# Mutating a minibinder against a Rhizobium DUF6950 protein

An arginine on a target loop, met by two acidic side chains of the binder, was the most distinctive residue of this site on the DUF6950 domain-containing protein from Rhizobium.

Target sequence, possibly one domain of the protein: MLIKDYVERRVKFRWGGVGGEDCTTWCGTYAFMLTGRDPAEAFRGTYDSAEGARAIVDTAGGLAELVGPLLVGQGWRRVQQPSTGDMAVIRTLVDFEGSEAAESNVSALCFGPLWSVLGPAGPGGIAHRKAQLVACWRWSR

Starting minibinder, 87 residues: NSEKSSEENEPIIAEYLKENPELADDFRDAVILFLASLGEDDSPEEVMAEILKSFRNFLISLVGDEEIVNSIKDEEVLKRLLSLVMQ

Folding the sequences together gives this model.
Amino acid sequence: MLIKDYVERRVKFRWGGVGGEDCTTWCGTYAFMLTGRDPAEAFRGTYDSAEGARAIVDTAGGLAELVGPLLVGQGWRRVQQPSTGDMAVIRTLVDFEGSEAAESNVSALCFGPLWSVLGPAGPGGIAHRKAQLVACWRWSR
Amino acid sequence: NSEKSSEENEPIIAEYLKENPELADDFRDAVILFLASLGEDDSPEEVMAEILKSFRNFLISLVGDEEIVNSIKDEEVLKRLLSLVMQ
């Protein structure tokens, strides 16, 4: 599946990624469609709130620390420069569940000059210059 | 010497783009969506720089050889290659 087709799909925002997707499980579902394996399987459905998500991330020591080993364990390689189709953790301003906007780490897909991120209003694009790249991974066969 | 490498590598990169039209179209659509997302605060120079940076990274992934893509030092050559995708 081309990433353009994925990022245009309508999806319900739902913490935990069951019956919908959150910012991280959305990237995990793309990874599943690309590779046949869901890196978010380890935590999908184990939480259903922003607080639950934060607890899982905090326990791992950060979002990149949570998802990185899962991605590498499934054959993704860490890369320094993003390209379309890569998965990343970026740091940017976000507003989930009506909270005041704050800098946070979020999961993203690289789509050319955009980071594609799922938020409560659906998929959105963030220019690379408006985010700090924390870590990036590429699927290679 | 580097000018000669760029002359030799430009058509090589162009052939990779021609042979992978689905990927080139995917990048084109990303650029179109990016341009549609711009506001009043986005300078044309910063916008083009972002596009060219991401295009260079796309080419490196497509070609699989960073040296070939990095031989393209002249921004006008890179823009010429981008125009093949955007047409």
């Amino acid at each position: 599946m081309l990433i353009k087709d994925y990022v245009e799909r309508r999806v319900k925002f739902r913490w935990g990624g069951v019956g919908g997707e959150d910012c991280t499980t959305w990237c995990g579902t793309y990874a599943f469609m690309l590779t046949g394996r869901d890196p978010a399987e380890a935590f999908r459905g184990t939480y259903d709130s922003a607080e639950g998500a934060r607890a899982i991330v905090d326990t791992a020591g950060g979002l990149a620390e949570l998802v990185g080993p899962l991605l590498v364990g499934q054959g993704w390689r860490r890369v320094q420069q993003p390209s379309t189709g890569d998965m990343a953790v970026i740091r940017t301003l976000v507003d989930f569940e009506g909270s005041e906007a704050a800098e946070s780490n979020v999961s993203a897909l690289c789509f050319g000059p955009l980071w594609s991120v799922l938020g409560p209003a659906g998929p959105g694009g963030i220019a690379h210059r408006k985010a700090q790249l924390v870590a990036c991974w590429r699927w290679s066969r | 010497n580097s000018e000669k490498s760029s002359e030799e590598n430009e058509p090589i990169i162009a052939e990779y783009l021609k042979e992978n039209p689905e990927l080139a179209d995917d990048f084109r659509d990303a650029v179109i969506l990016f341009l549609a997302s711009l506001g009043e605060d986005d300078s044309p120079e910063e916008v083009m720089a972002e596009i060219l940076k991401s295009f260079r990274n796309f080419l490196i992934s497509l070609v699989g050889d960073e040296e070939i893509v990095n031989s393209i030092k002249d921004e006008e050559v890179l823009k010429r290659l981008l125009s093949l995708v955007m047409q």

That arginine, R129, formed salt bridges with binder D42, in a loop, and E50, in helix 3. Binder helix 2 laid hydrophobic side chains along target F111, G112, P113 and L114, while its D26 and D29 met target K4.

All structures and binding effects here were predicted, not measured, and may be mistaken. Each variant was compared with the parent sequence, meaning the best design up to that point, and only improvements were carried forward.

## S54T

The S54T variant was predicted to bind about as strongly as the parent sequence. In helix 3, serine rested against target P113, and threonine, with its extra methyl, also reached G112 and H128. Binder E46 gained a salt bridge to target R129 while E50 lost its hydrogen bond to the target H128 backbone, so the changes may have cancelled.

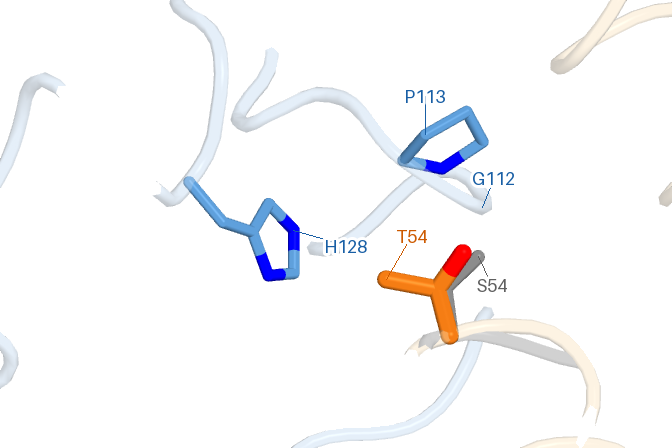
S54T beside target G112, P113 and H128, with the old side chain gray, the new one orange and target residues blue. Here and below, any dashes link polar atoms that lie close in one sampled model; the text follows the consensus of the predictions, so the two can differ.

## F58V

F58V was predicted to destabilize the complex severely. This helix 3 phenylalanine only grazed target S83, and valine grazed S83 and T84. Contacts shifted elsewhere, with binder D26 losing its hydrogen bond to the target K4 backbone. The ring may have supported the binder's own fold, since its direct contacts did not explain the loss.

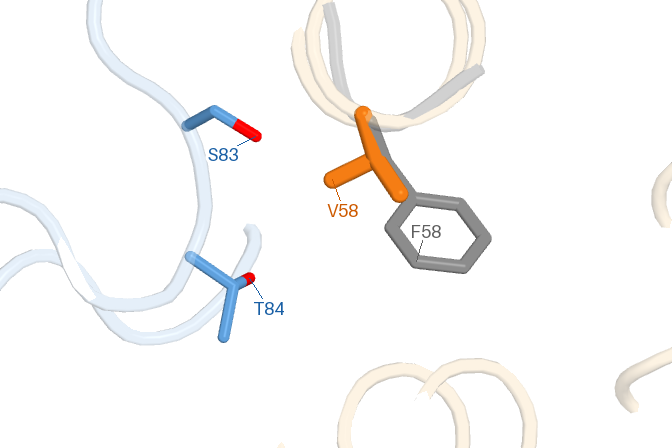
F58V beside target S83 and T84.

## F34V

Versus the parent sequence, the F34V variant was expected to be a far weaker binder. Phenylalanine had reached from helix 2 to target P113, L114 and A127, and with valine the binder could not be placed reliably. The short, branched side chain likely left this nonpolar patch uncovered.

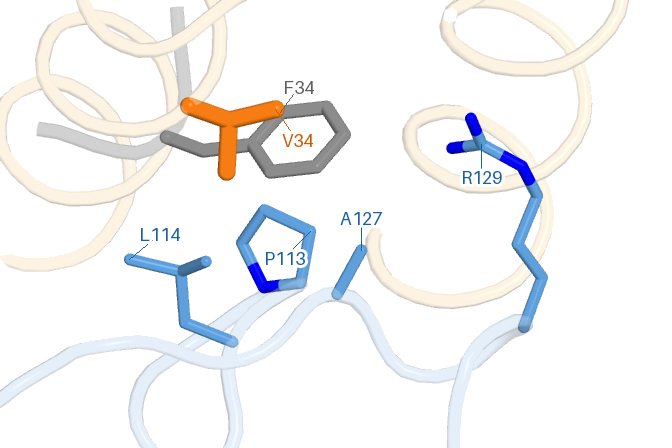
F34V with target P113, L114, A127 and R129.

## F34M and E50S

With F34M and E50S together, modelled binding dropped sharply, and no dependable binding mode emerged. The pair removed both the ring against target P113, L114 and A127 and the charge facing target R129. Either loss could have been responsible.

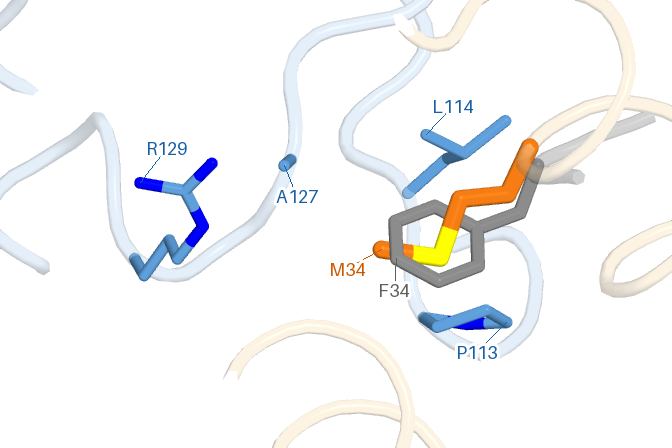
F34M with target P113, L114, A127 and R129.

## F34Y

The F34Y variant was predicted to bind more strongly, and it became the parent sequence. Tyrosine preserved the ring contacts with target P113, L114 and A127 and added a hydrogen bond to R129. A ring tipped with a hydroxyl appeared to suit a nonpolar patch bordered by arginine.

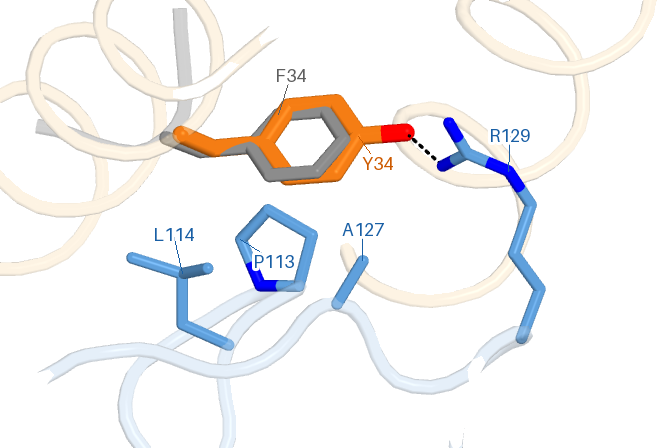
F34Y with target P113, L114, A127 and R129.

## L38W

L38W destabilized the computed complex. The loop leucine had brushed target R129, whereas tryptophan found no lasting contact. Binder D26 lost its hold on target K4, and E50 its hydrogen bond to the target H128 backbone, suggesting that the added bulk disturbed how the binder sat.

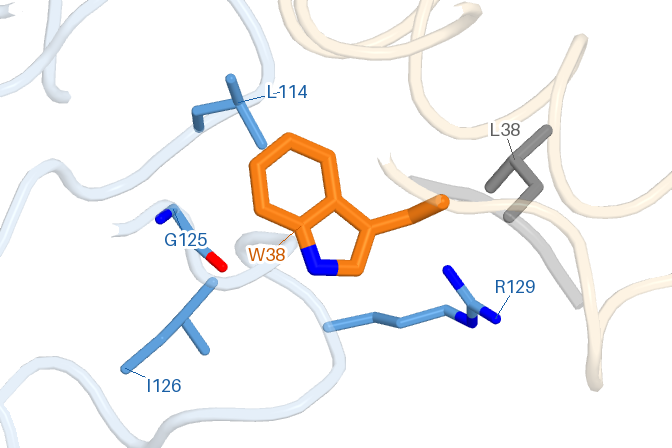
L38W near target L114, G125, I126 and R129.

## F27Y and A30G

Compared with the parent sequence, the variant with F27Y and A30G was predicted to be the stronger binder, and both helix 2 mutations were kept. Tyrosine lay against target G112, as phenylalanine had. Alanine had pressed on target F111, while glycine only skimmed F111 through L114.

Binder D26 gained contacts with target L2 and I3, including a hydrogen bond to the I3 backbone, and binder N57 lost its bond to the target P82 backbone. Removing the methyl may have let the helix settle closer, but neither mutation was tested alone.

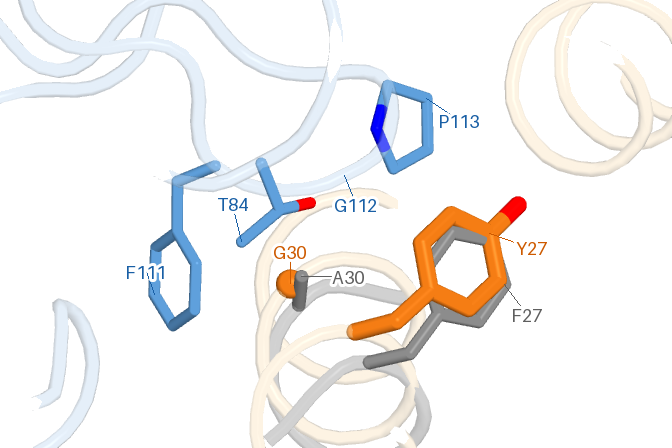
F27Y and A30G with target T84, F111, G112 and P113.

## L38I

When L38I was tried, predicted binding held roughly steady. Isoleucine gave up leucine's faint contact with target R129 and made no stable replacement. This loop position seemed to tolerate a similar-sized residue better than tryptophan.

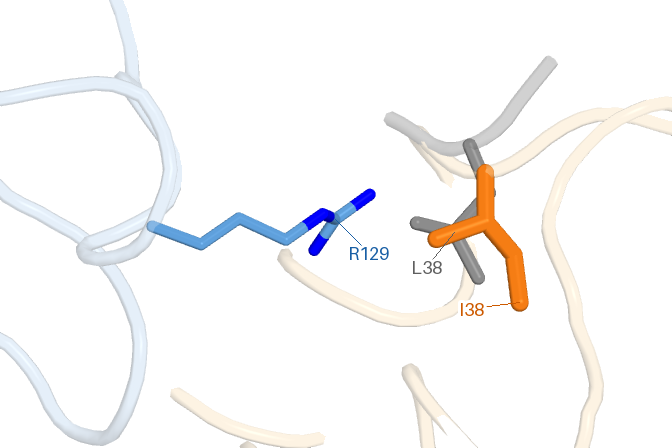
L38I near target R129.

## N57F

The N57F variant was expected to bind about as well as the parent sequence. Asparagine in helix 3 lay just within reach of target Q81, P82 and S83, and phenylalanine settled against Q81 and P82. This partly polar loop perhaps offered a ring little reward.

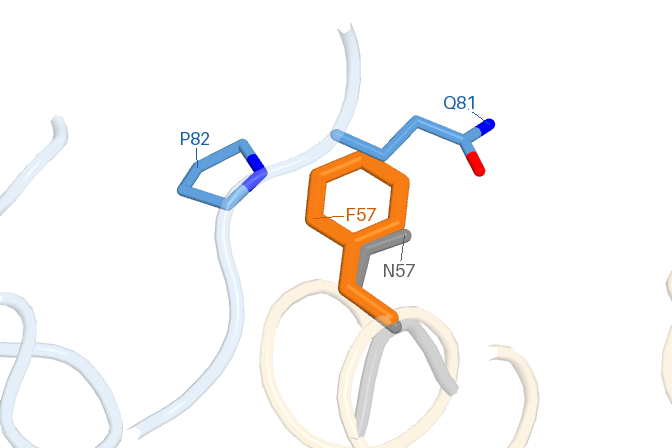
N57F beside target Q81 and P82.

## Y27R

The predicted outcome of Y27R was a greatly destabilized complex. Tyrosine had covered target G112, and with arginine the binder's placement became uncertain. Glycine leaves the backbone exposed, which plausibly suited the flat ring of phenylalanine or tyrosine better than a flexible, charged chain.

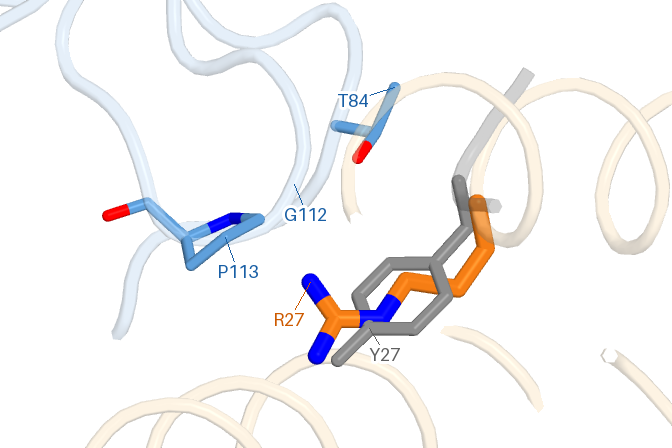
Y27R with target T84, G112 and P113.

## D29V

Against the parent sequence, the D29V variant was modelled as the stronger binder, and it was carried forward. By this stage the helix 2 aspartate touched target K4 and F111 without its original salt bridge. Valine kept both contacts, likely matching the F111 ring and the lysine's hydrocarbon stem better. Target K4 also gained a salt bridge with binder D25 and was no longer close to the positive charge of binder R28.

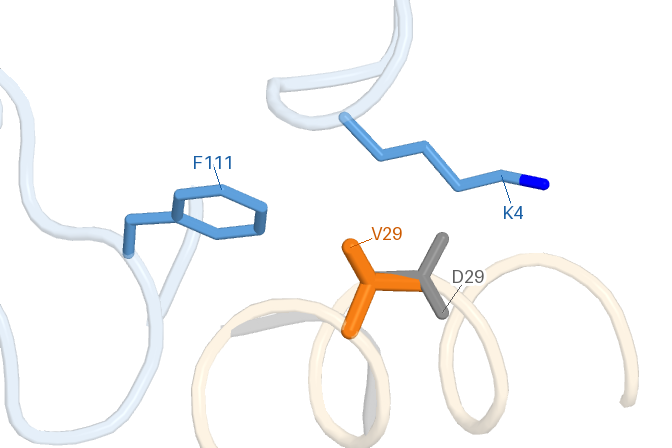
D29V beside target K4 and F111.

## E50Y

With E50Y, computed binding fell steeply. Glutamate had formed a salt bridge with target R129 and hydrogen bonds to the H128 and R129 backbone. Tyrosine instead leaned on target P113 and H128 and hydrogen-bonded to both. Binder Y34 lost its bond to R129, and D26 its contact with target T84. The new contacts apparently could not replace the grip on the arginine.

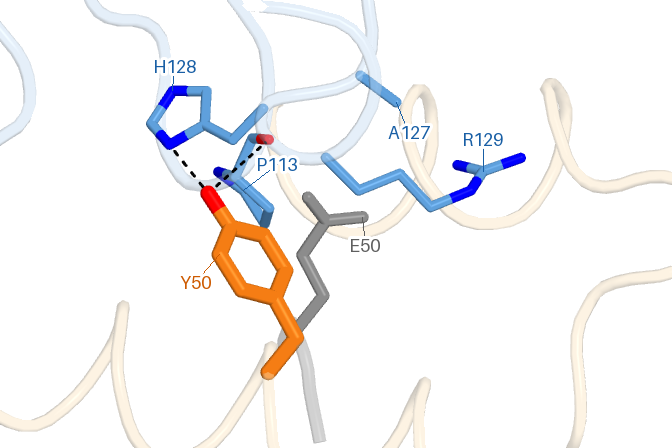
E50Y with target P113, A127, H128 and R129.

## I32L

The I32L variant was predicted to bind with much the same strength as the parent sequence. Neither residue at this helix 2 position touched the target consistently, in keeping with a neutral exchange of similar side chains.

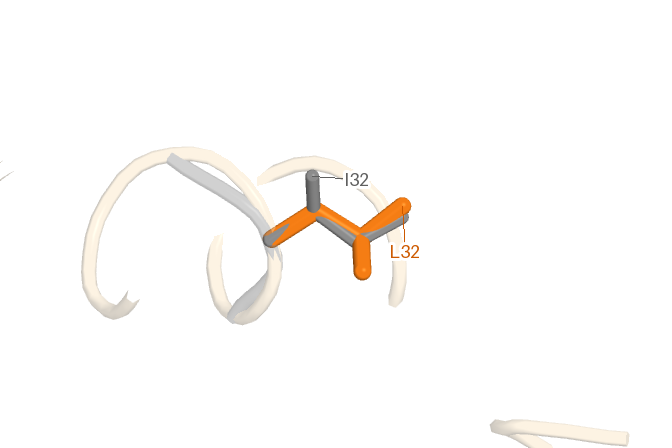
I32L, with no target residue close enough to draw.

## E50D

E50D was predicted to destabilize the complex. Aspartate retained the salt bridge and backbone hydrogen bond with target R129 but lost the bond to the H128 backbone. Binder E46 picked up a salt bridge to R129, while D26 lost contact with target T84. Glutamate's extra reach seemed to matter alongside its charge.

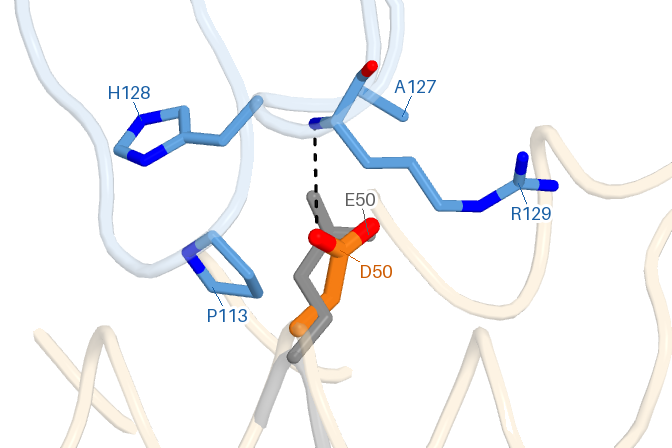
E50D with target P113, A127, H128 and R129.

## E22V and D26R

Relative to the parent sequence, the variant with E22V and D26R was expected to be much the weaker binder, and it had no reliable placement. In helix 2, E22 had only brushed target L2, whereas D26 contacted L2, I3, K4 and T84 and hydrogen-bonded to the I3 and K4 backbone. Putting a positive charge beside K4 was the likelier cause, although the mutations were not separated.

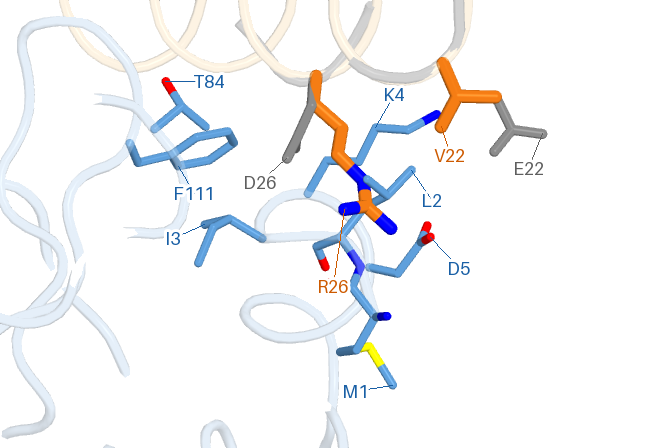
E22V and D26R laid onto the earlier design's pose, with target M1 through D5, T84 and F111.

## D42M

When D42M was tried, modelled binding dropped. Methionine in the binder loop still touched target R129 but could not form aspartate's salt bridge, and binder Y34 lost its hydrogen bond to the same arginine. Nonpolar contact seemed a poor substitute for charge here.

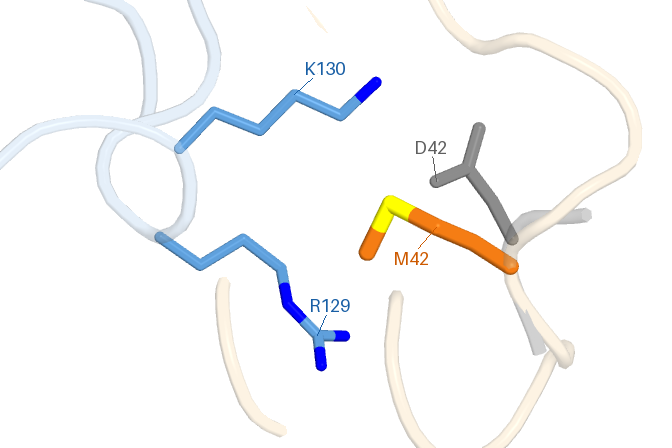
D42M beside target R129 and K130.

## V29L

The V29L variant was predicted to bind less strongly. Leucine touched target K4 and F111, as valine had. However, binder D25 lost its salt bridge to K4 and D26 its contact with target T84, though binder N57 regained its bond to the target P82 backbone. The longer side chain may have nudged helix 2 out of position.

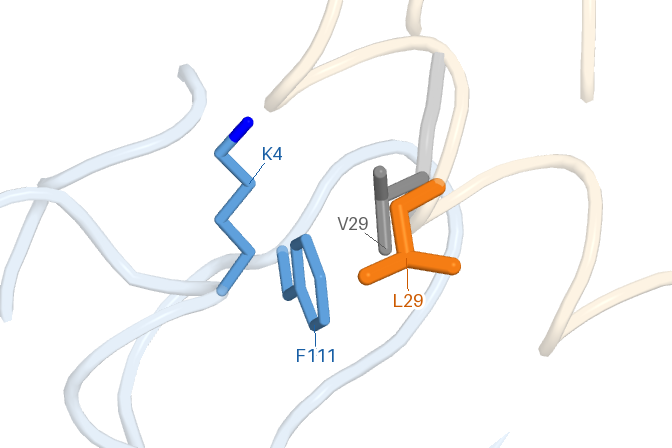
V29L beside target K4 and F111.

## The design with F27Y, D29V, A30G and F34Y

The best design overall carried these four helix 2 mutations and was predicted to bind far better than the start, with a confidently modelled interface.

Final sequence: NSEKSSEENEPIIAEYLKENPELADDYRVGVILYLASLGEDDSPEEVMAEILKSFRNFLISLVGDEEIVNSIKDEEVLKRLLSLVMQ

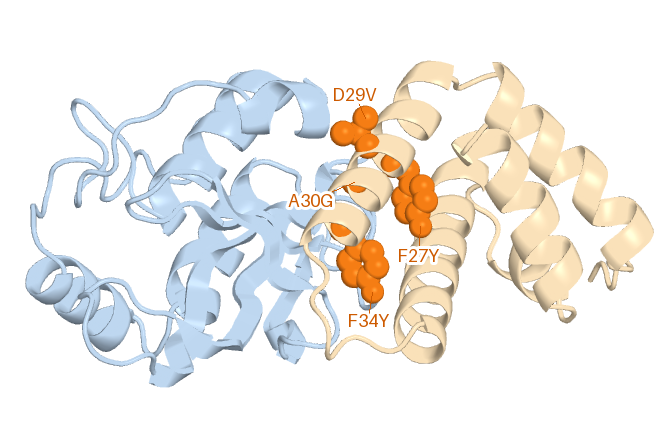
The whole final complex, with the target pale blue, the binder pale orange and side chains that differ from the start as orange spheres.

Around target R129, the predictions favored a binder with aspartate at 42, glutamate at 50 and tyrosine at 34, whose ring also covered target P113, L114 and A127. Along target F111 to P113, they favored an aromatic ring at binder position 27 and a compact hydrophobic residue at 29, with binder V31, L33 and S54 completing the surface. Glycine at 30 was favored together with tyrosine at 27. Near the target's N-terminus, the preferred design used D26 to bond to the backbone and D25 to pair with target K4.

The predictions argued against losing the rings at binder positions 27, 34 or 58, removing the acids at 42 or 50, shortening E50, adding bulk at 29 or 38 and, less certainly, reversing the charge at 26. Extra contacts from positions 54 and 57 brought no predicted gain.